Designing an antibody Fv against a DUF2922 protein

The target is a DUF2922 domain-containing protein from an uncultured Clostridium species.

Target sequence: MFEKVLVMTFTNGTGKKFSLKLKDLVEDLDQVALVEIMDTIIENEIFTVGDYPLIEKVKCELIATETTPFKVA

Starting Fv, with VH and VL each numbered sequentially: VH: QVQLQQSGAELVRPGASVTLSCKASGYYITIHEIHWVKQTPVHGLEWIGTIDTDDGKTAYNQKFKGKAILTAGKSSSTAYMELRSLTSEDSAVYYCTGEDGNGHYWGQGTLVTVSA VL: DVVMTQTPLSLPVSLGDQASISCRSSQSLLDKYGYNLLHWYLQKPGQSPNLLIYKASNRKSGVPDRFSGSGSGTDFTLKISRVEAEDLGVYFCSQDLSIPLTFGGGTKLEIK

Here is the predicted structure of the unmutated complex.
């Protein structure tokens, strides 16, 4: 079983770092698409943390988890 | 919504060390800045320091430098605080708190009792 | 360090009374955006502090409207218009404009 979580890290208007998680990715995204998603989040103020918008991109990470079951009989 | 879950109560002897943990969890949002606060009846609430669980960067209250050491597990979003060379003055409830720009979320607290 | 001075230390009330708690800071708590970085918490017996009011006057979601905060700069007030039994406990103000973070000494709201 293979799970992918996209973790996008931003600073908000107070300079504090926060991460948004996007789960259940159905497609692989390249760097250009990921940057465009993060830019869209900032430019359209889609998310705020407290009363402060996210204002600066810090990093983007894909965390993939693979579960390999083993037969024990 | 973000939650802070702290490790359980500690009963320790003078001169020992103890490490407390604080795990931040959120479904869609993760905070990285975790603060530690000591509470005693005599001194009230005292800020110990802060750590960014993403990069491990710390800042300390001068009063607690050398007493407290803050570290982080990045992949687990967990902050740790080691209290060294324990004395009875270190007996307290210790809280972790998370910052979201509109004040702080608080963990449930960890009681540390230092007894001979 | 920013010193937070909270008065009174103890506030005995009857249920239904109005209560007023003062918090003064040794320096202005206004940030560069014009927000007062002063927060109010209630700590009920056996619990951690819970946020009531953030940035001087904003009620946290789920906090009853009988709680109100006011003030700016160095002088702040928390008011409870009609005290209920669930409001009893210790109230703290705090500032997070600068490190070290500092707290008021607390006000115990209790039945007279």

Nothing here is measured: every structure and every effect on binding is a computed prediction.

Q: Claim: VH N102G + VL D31S + VL Y54I is predicted to bind better than the starting design. Agree or disagree?

A: Disagree; it is predicted to bind worse. In the parent sequence, VH N102 in CDR-H3 rests against target G50, while VL D31 and Y54 graze target Y52 and D51, respectively. All three swaps shrink side chains beside this target loop, which may leave it less supported. The mutant has no reliable pose, so its contacts are unknown.

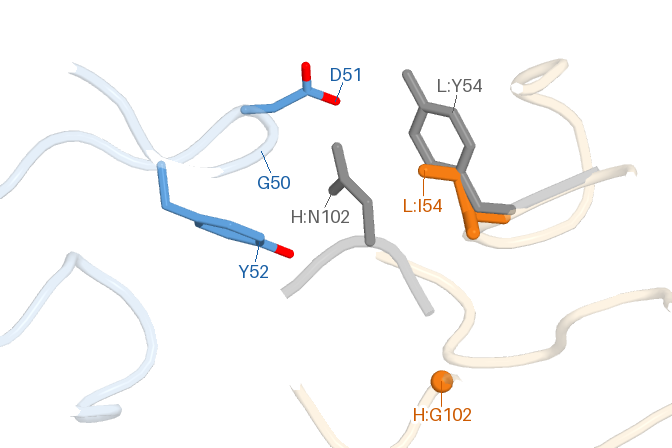
VH N102G and VL Y54I laid onto the parent's pose near target G50, D51 and Y52, with old side chains gray, new ones orange and target residues blue. Throughout, dashed lines are the polar contacts of just the one model drawn; the discussion ignores those that don't recur across predictions.

Q: I'm worried VH D54E might wreck binding. Should I be?

A: Yes, binding is predicted to worsen. VH D54 in CDR-H2 forms salt bridges with target K17 and K59. Glutamate keeps the charge and adds one carbon of reach, yet the mutant cannot be placed with confidence. The contacts do not explain the loss.

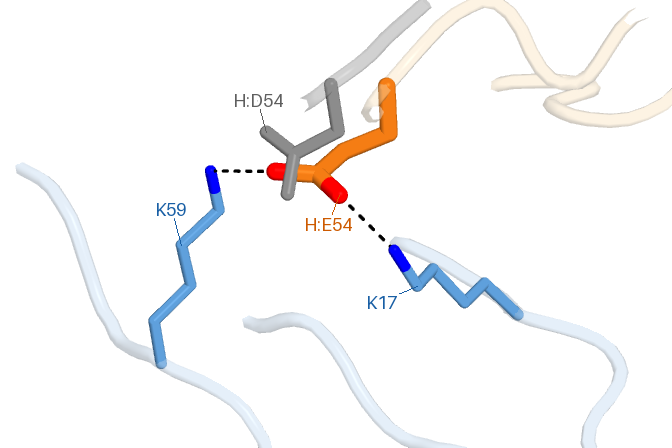
VH D54E with target K17 and K59.

Q: Would you expect VH D55N + VH N102L + VL L37R to loosen the Fv's hold on the target?

A: Yes, the modelled hold loosens. VH D55 pairs with target K17, and asparagine lacks the charge for that salt bridge. The other swaps put a hydrophobic side chain where VH N102 meets target G50, and a positive charge where VL L37 brushes target Y52. With the pose uncertain, any of them could be responsible.

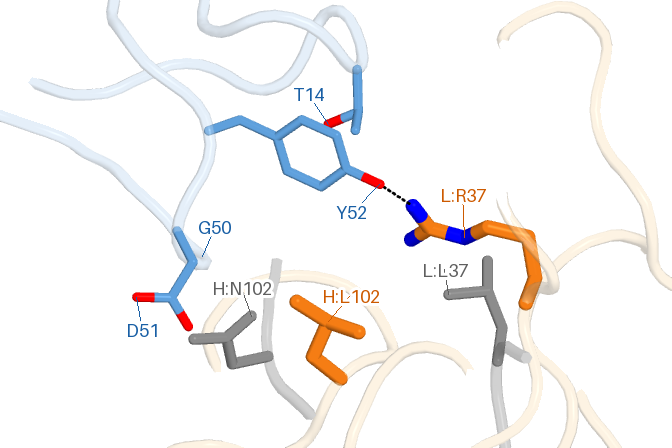
VH N102L and VL L37R near target T14, G50, D51 and Y52.

Q: What is the expected affinity change for VH G101I + VL L37W + VL K55Y?

A: A large predicted decrease. VH G101 and VL L37 both lie at the edge of target Y52, where bigger side chains may crowd the loop. VL K55Y also removes the charge that pairs with target D51. No trustworthy pose emerges to test either explanation.

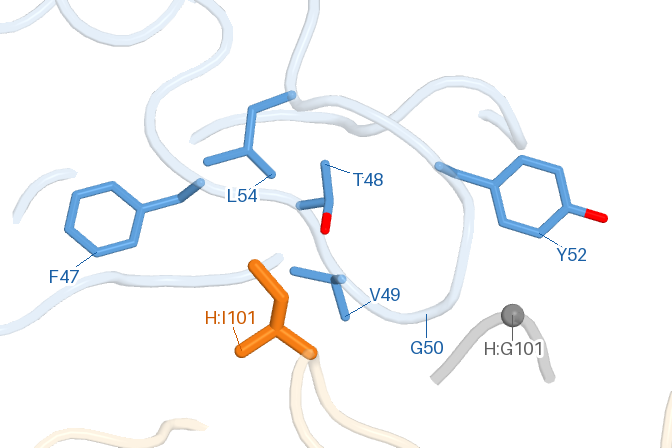
VH G101I laid onto the parent's pose among target F47, T48, V49, G50, Y52 and L54.

Q: Following VH T30V, how does the Fv compare with the parent sequence?

A: It is predicted to bind better. VH T30 in CDR-H1 makes a backbone-to-backbone hydrogen bond with target S19 and also hydrogen-bonds to target K21. Valine keeps the backbone pairing and packs against K21 instead. It has threonine's branched shape with a methyl in place of the hydroxyl, and probably suits both the strand pairing and the lysine's hydrocarbon stem. This mutant becomes the parent sequence.

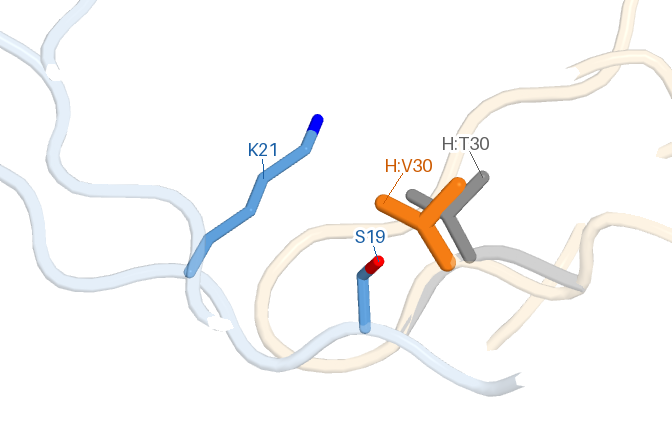
VH T30V with target S19 and K21.

Q: Claim: VH N102S is predicted to bind better than the parent sequence. Agree or disagree?

A: Disagree; predicted binding is worse. Asparagine lies against target G50, whereas the shorter serine finds no lasting contact. VH E99 also stops packing on target K16, although VH V30 gains packing on target S19. In this setting, the swap seems to leave CDR-H3 less well seated.

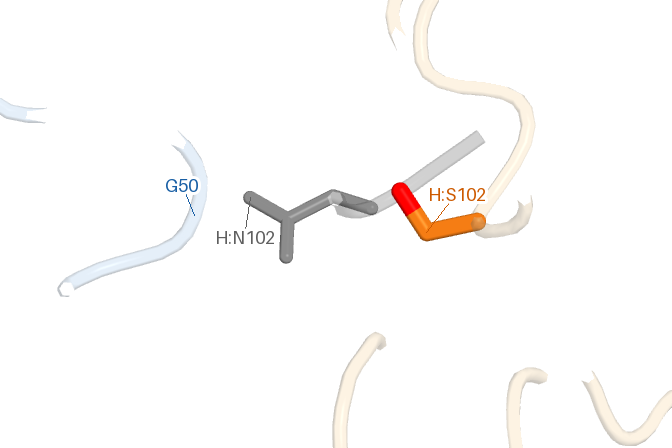
VH N102S with target G50.

Q: I'm worried VH H32Y + VH D55H + VL Y35F might wreck binding. Should I be?

A: Yes, binding is predicted to weaken. VH H32 sits against target K17 and F18 and hydrogen-bonds to S19, a fit the larger tyrosine may not reproduce. VH D55H gives up the acid facing target K17, and VL Y35F removes a hydroxyl from a ring touching target Y52. The pose is too uncertain to separate these effects.

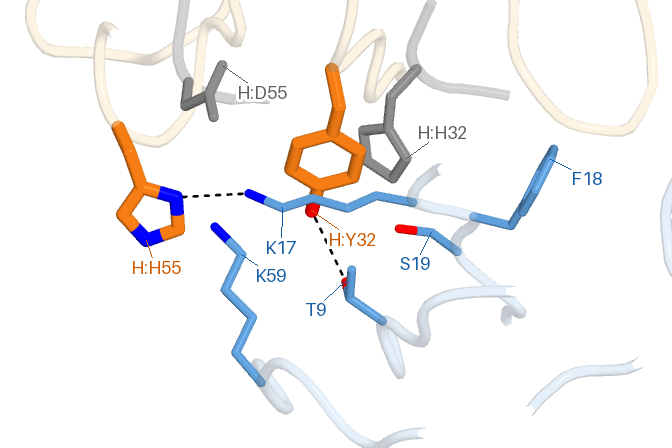
VH H32Y and VH D55H near target T9, K17, F18, S19 and K59.

Q: Would you expect VH D54E + VH N102S to loosen the hold?

A: Yes, it is predicted to loosen. VH E54 keeps the salt bridges to target K17 and K59 and adds packing against them, but VH S102 loses the contact with target G50. Nearby packing shifts: VH I29 replaces I31 against target F18, and VH E99 moves from target K16 to V49. Each swap is unfavorable alone in the predictions so far, and pairing them brings no rescue.

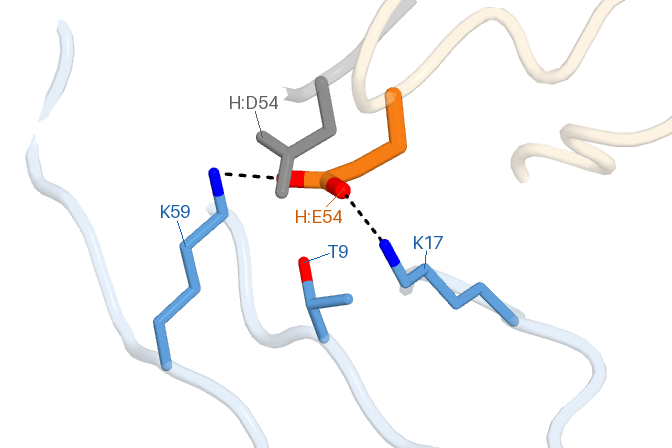
VH D54E with target T9, K17 and K59.

Q: What is the expected affinity change for VH D100N + VL Y33L + VL Y54T?

A: A steep predicted decrease. VL Y33 in CDR-L1 lies against target G13 and Y52 and hydrogen-bonds to the G13 backbone; leucine has neither its ring nor its hydroxyl. VH D100, against target F18, loses its charge, and VL Y54, skimming target D51, gets smaller. Losing the Y33 ring is a plausible cause, but no dependable pose supports it.

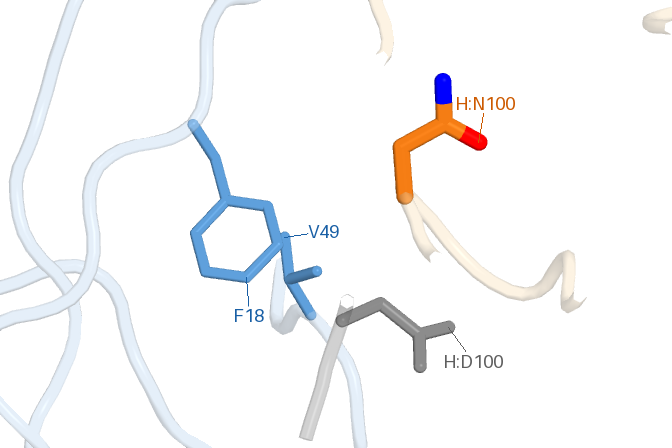
VH D100N laid onto the parent's pose near target F18 and V49.

Q: Following VH Y28G + VH D52L + VH D55V, how does the Fv compare with the parent sequence?

A: It is predicted to bind far worse, with no clear pose. VH D52 and D55 both form salt bridges with target K17, and hydrophobic replacements cannot balance that lysine's charge. VH Y28 pairs with target K21 through its backbone, which glycine could still do, though its flexibility may unsettle the pairing.

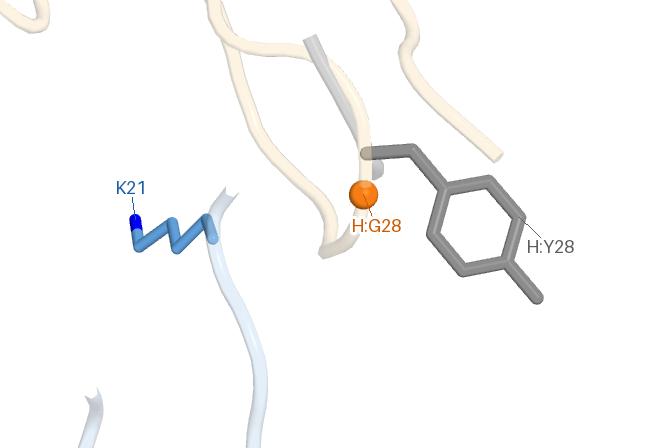
VH Y28G with target K21.

Q: Claim: VH I29L + VH D54E is predicted to bind better than the parent sequence. Agree or disagree?

A: Disagree; predicted binding is much worse. VH I29 only grazes target S19 and L20, and VH D54 pairs with target K17 and K59. Both swaps are conservative, yet the model finds no convincing placement. The contacts offer no reason for so large a drop.

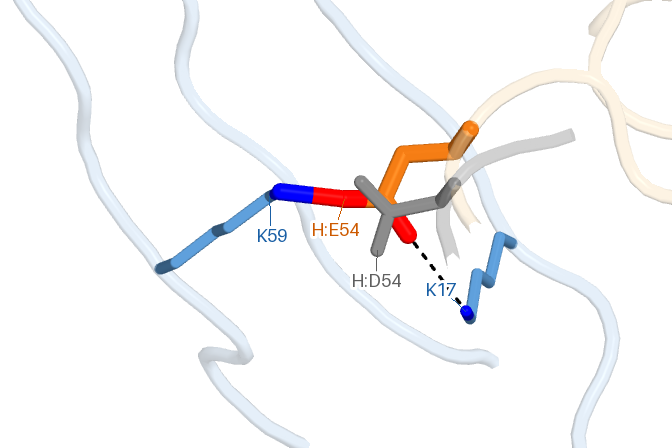
VH D54E with target K17 and K59.

Q: I'm worried VH I29L + VH E99T might wreck binding. Should I be?

A: No, the pair is predicted to enhance it. Where isoleucine skims target S19 and L20, VH L29 packs against hydrophobic F18 and V49. VH T99 gives up glutamate's salt bridge to target K16 and lightly touches F18. VH N102 gains a hydrogen bond to target D51, and VL K32 takes over from VL Y33 in bonding to the target G13 backbone.

Better hydrophobic packing may outweigh the lost salt bridge, but I29L is also part of the previous mutant, so its value seems to depend on its company. Both swaps join the parent sequence.

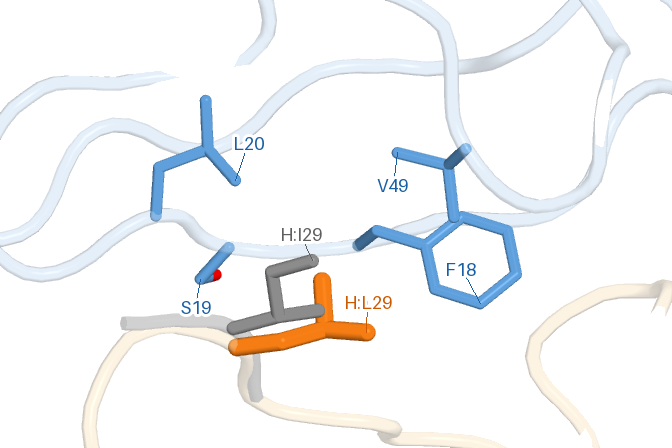
VH I29L with target F18, S19, L20 and V49.

Q: Would you expect VH D54E + VH N102S + VH H104W to loosen the hold?

A: No, the modelled hold tightens. VH E54 adds packing to its salt bridges with target K17 and K59. VH S102 gives up asparagine's packing on target G50 but hydrogen-bonds to D51, including its backbone. VH G101 gains backbone pairing with target D51, and VL K55 forms a salt bridge with it, while VH D52 loses its bridge to target K17.

Neither histidine nor tryptophan at VH 104 contacts the target steadily. D54E + N102S fares worse in an earlier parent, so the difference may come from W104 shaping CDR-H3, from the inherited L29 and T99, or both. All three swaps carry forward.

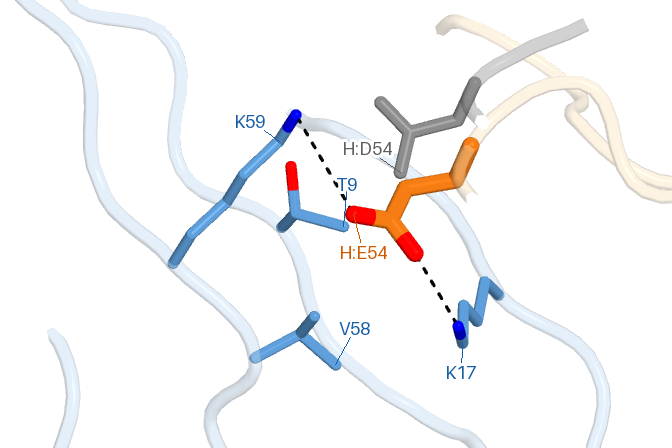
VH D54E with target T9, K17, V58 and K59.

Q: What is the expected affinity change for VH Y28F + VH H32N + VH W104G?

A: A large predicted decrease, with the pose unresolved. VH H32 lies along target K17, F18 and S19 and hydrogen-bonds to S19; asparagine offers less surface for this. VH W104G could loosen CDR-H3 without removing a direct contact. VH Y28F seems the mildest swap, since that residue meets target K21 through its backbone.

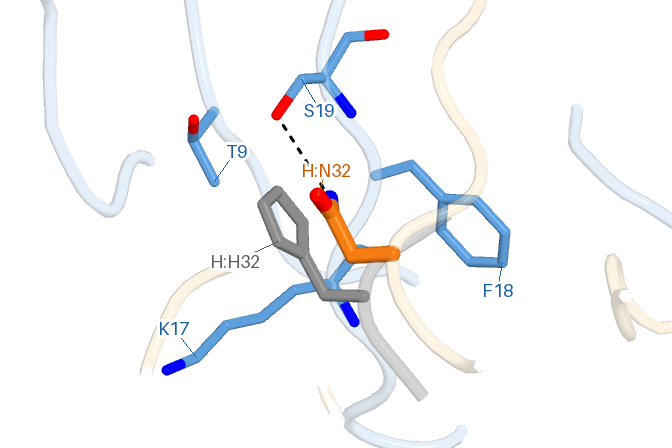
VH H32N with target T9, K17, F18 and S19.

Q: Following VH Y27E + VH Y28W, how does the Fv compare with the parent sequence?

A: It is predicted to bind comparably. VH Y27 packs against target K23, whereas glutamate only brushes K21 and K23 and forms no salt bridge. VH W28 keeps the backbone bond to target K21 and adds packing on L20. The loss and gain may cancel, and the parent sequence stays.

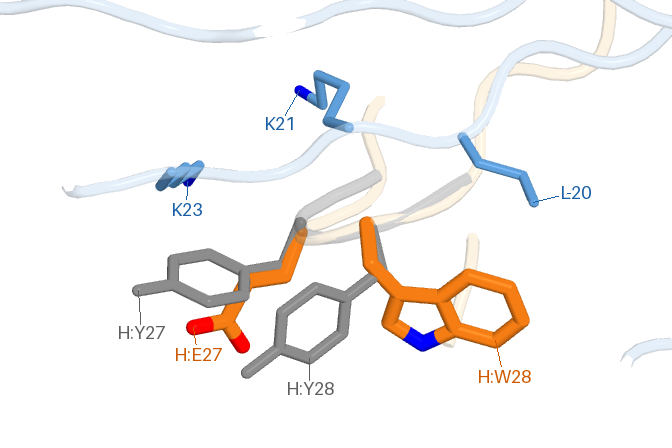
VH Y27E and VH Y28W with target L20, K21 and K23.

Q: Claim: VH D52Y + VL D31W + VL Y35M is predicted to bind better than the parent sequence. Agree or disagree?

A: Disagree; it is predicted to bind far worse. VL D31 hydrogen-bonds to target Y52, while VL Y35 lies against target D51 and Y52 and bonds to the D51 backbone. Bulky tryptophan and hydroxyl-free methionine probably disrupt this network. VH D52Y also replaces an acid at the fringe of target K17. The mutant's own contacts cannot be read reliably.

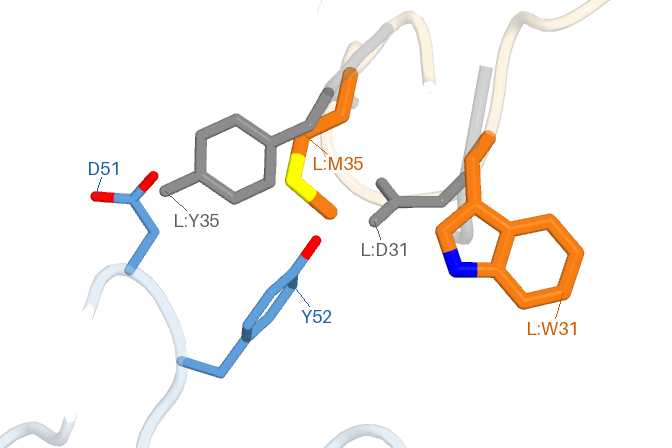
VL D31W and VL Y35M laid onto the parent's pose beside target D51 and Y52.

Q: I'm worried VH Y28Q + VH I31W + VH E54Y might wreck binding. Should I be?

A: Yes, binding is predicted to worsen sharply. VH Q28 keeps the backbone bond to target K21, and VH W31 still packs on target F18. VH Y54 spreads across target T9, K17, V58 and K59 but loses glutamate's salt bridges. VH G26 also loses its bond to target K21, although VH D52 and H32 gain bonds to K17. Broader packing may be a poor substitute for charge here, though no swap is isolated.

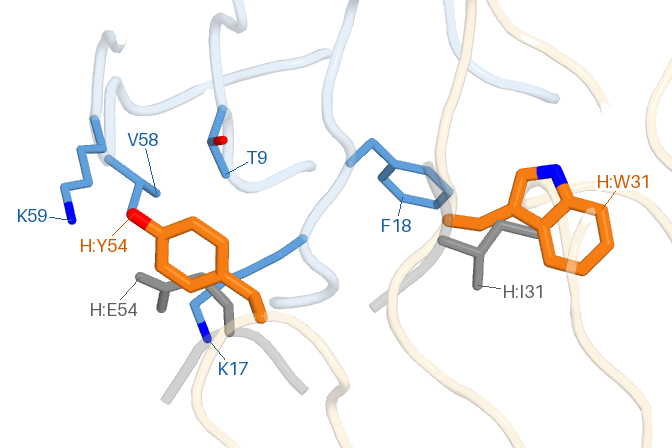
VH I31W and VH E54Y with target T9, K17, F18, V58 and K59.

The best design carries VH I29L + T30V + D54E + E99T + N102S + H104W, with VL unchanged. It is predicted to bind far better than the start, with moderate confidence in the interface.

Final sequence: VH: QVQLQQSGAELVRPGASVTLSCKASGYYLVIHEIHWVKQTPVHGLEWIGTIDTEDGKTAYNQKFKGKAILTAGKSSSTAYMELRSLTSEDSAVYYCTGTDGSGWYWGQGTLVTVSA VL: DVVMTQTPLSLPVSLGDQASISCRSSQSLLDKYGYNLLHWYLQKPGQSPNLLIYKASNRKSGVPDRFSGSGSGTDFTLKISRVEAEDLGVYFCSQDLSIPLTFGGGTKLEIK

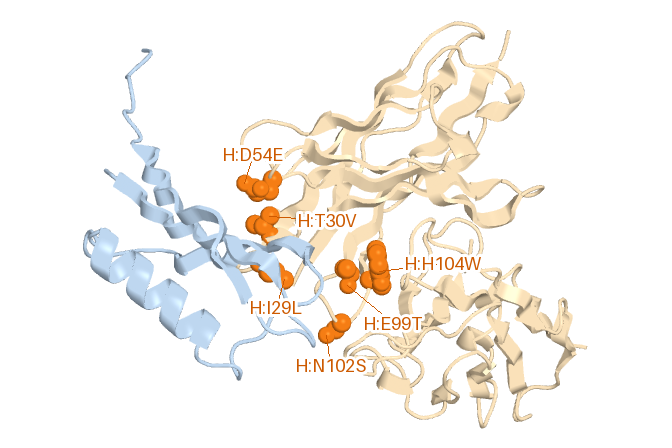
The final complex, with the target pale blue, the binder pale orange and side chains that differ from the start as orange spheres.

The predictions favor a CDR-H1 that pairs along the target strand, with the backbones of VH 28 and 30 meeting target K21 and S19. Valine at VH 30 is the only gain traced to a single swap. Hydrophobic VH L29 and I31 cover target F18, with L29 also reaching V49, and VH H32 adds packing and a hydrogen bond at target S19.

The target's lysines favor acids: VH E33 at K16, VH E54 at K17 and K59, and VH D55 at K17. Its G50–Y52 loop favors small CDR-H3 residues, VH G101 and S102, together with the positive VL K55 and the hydrogen bonds and rings of VL D31, Y33 and Y35.

The predictions argue against stripping the CDR-H2 acids, replacing VH H32 or the CDR-L1 tyrosines, and adding bulk beside target Y52, although all of that evidence comes from combined swaps. They also warn against judging a swap apart from its background: VH I29L, D54E and N102S each appear in mutants that fare worse as well as in the best design.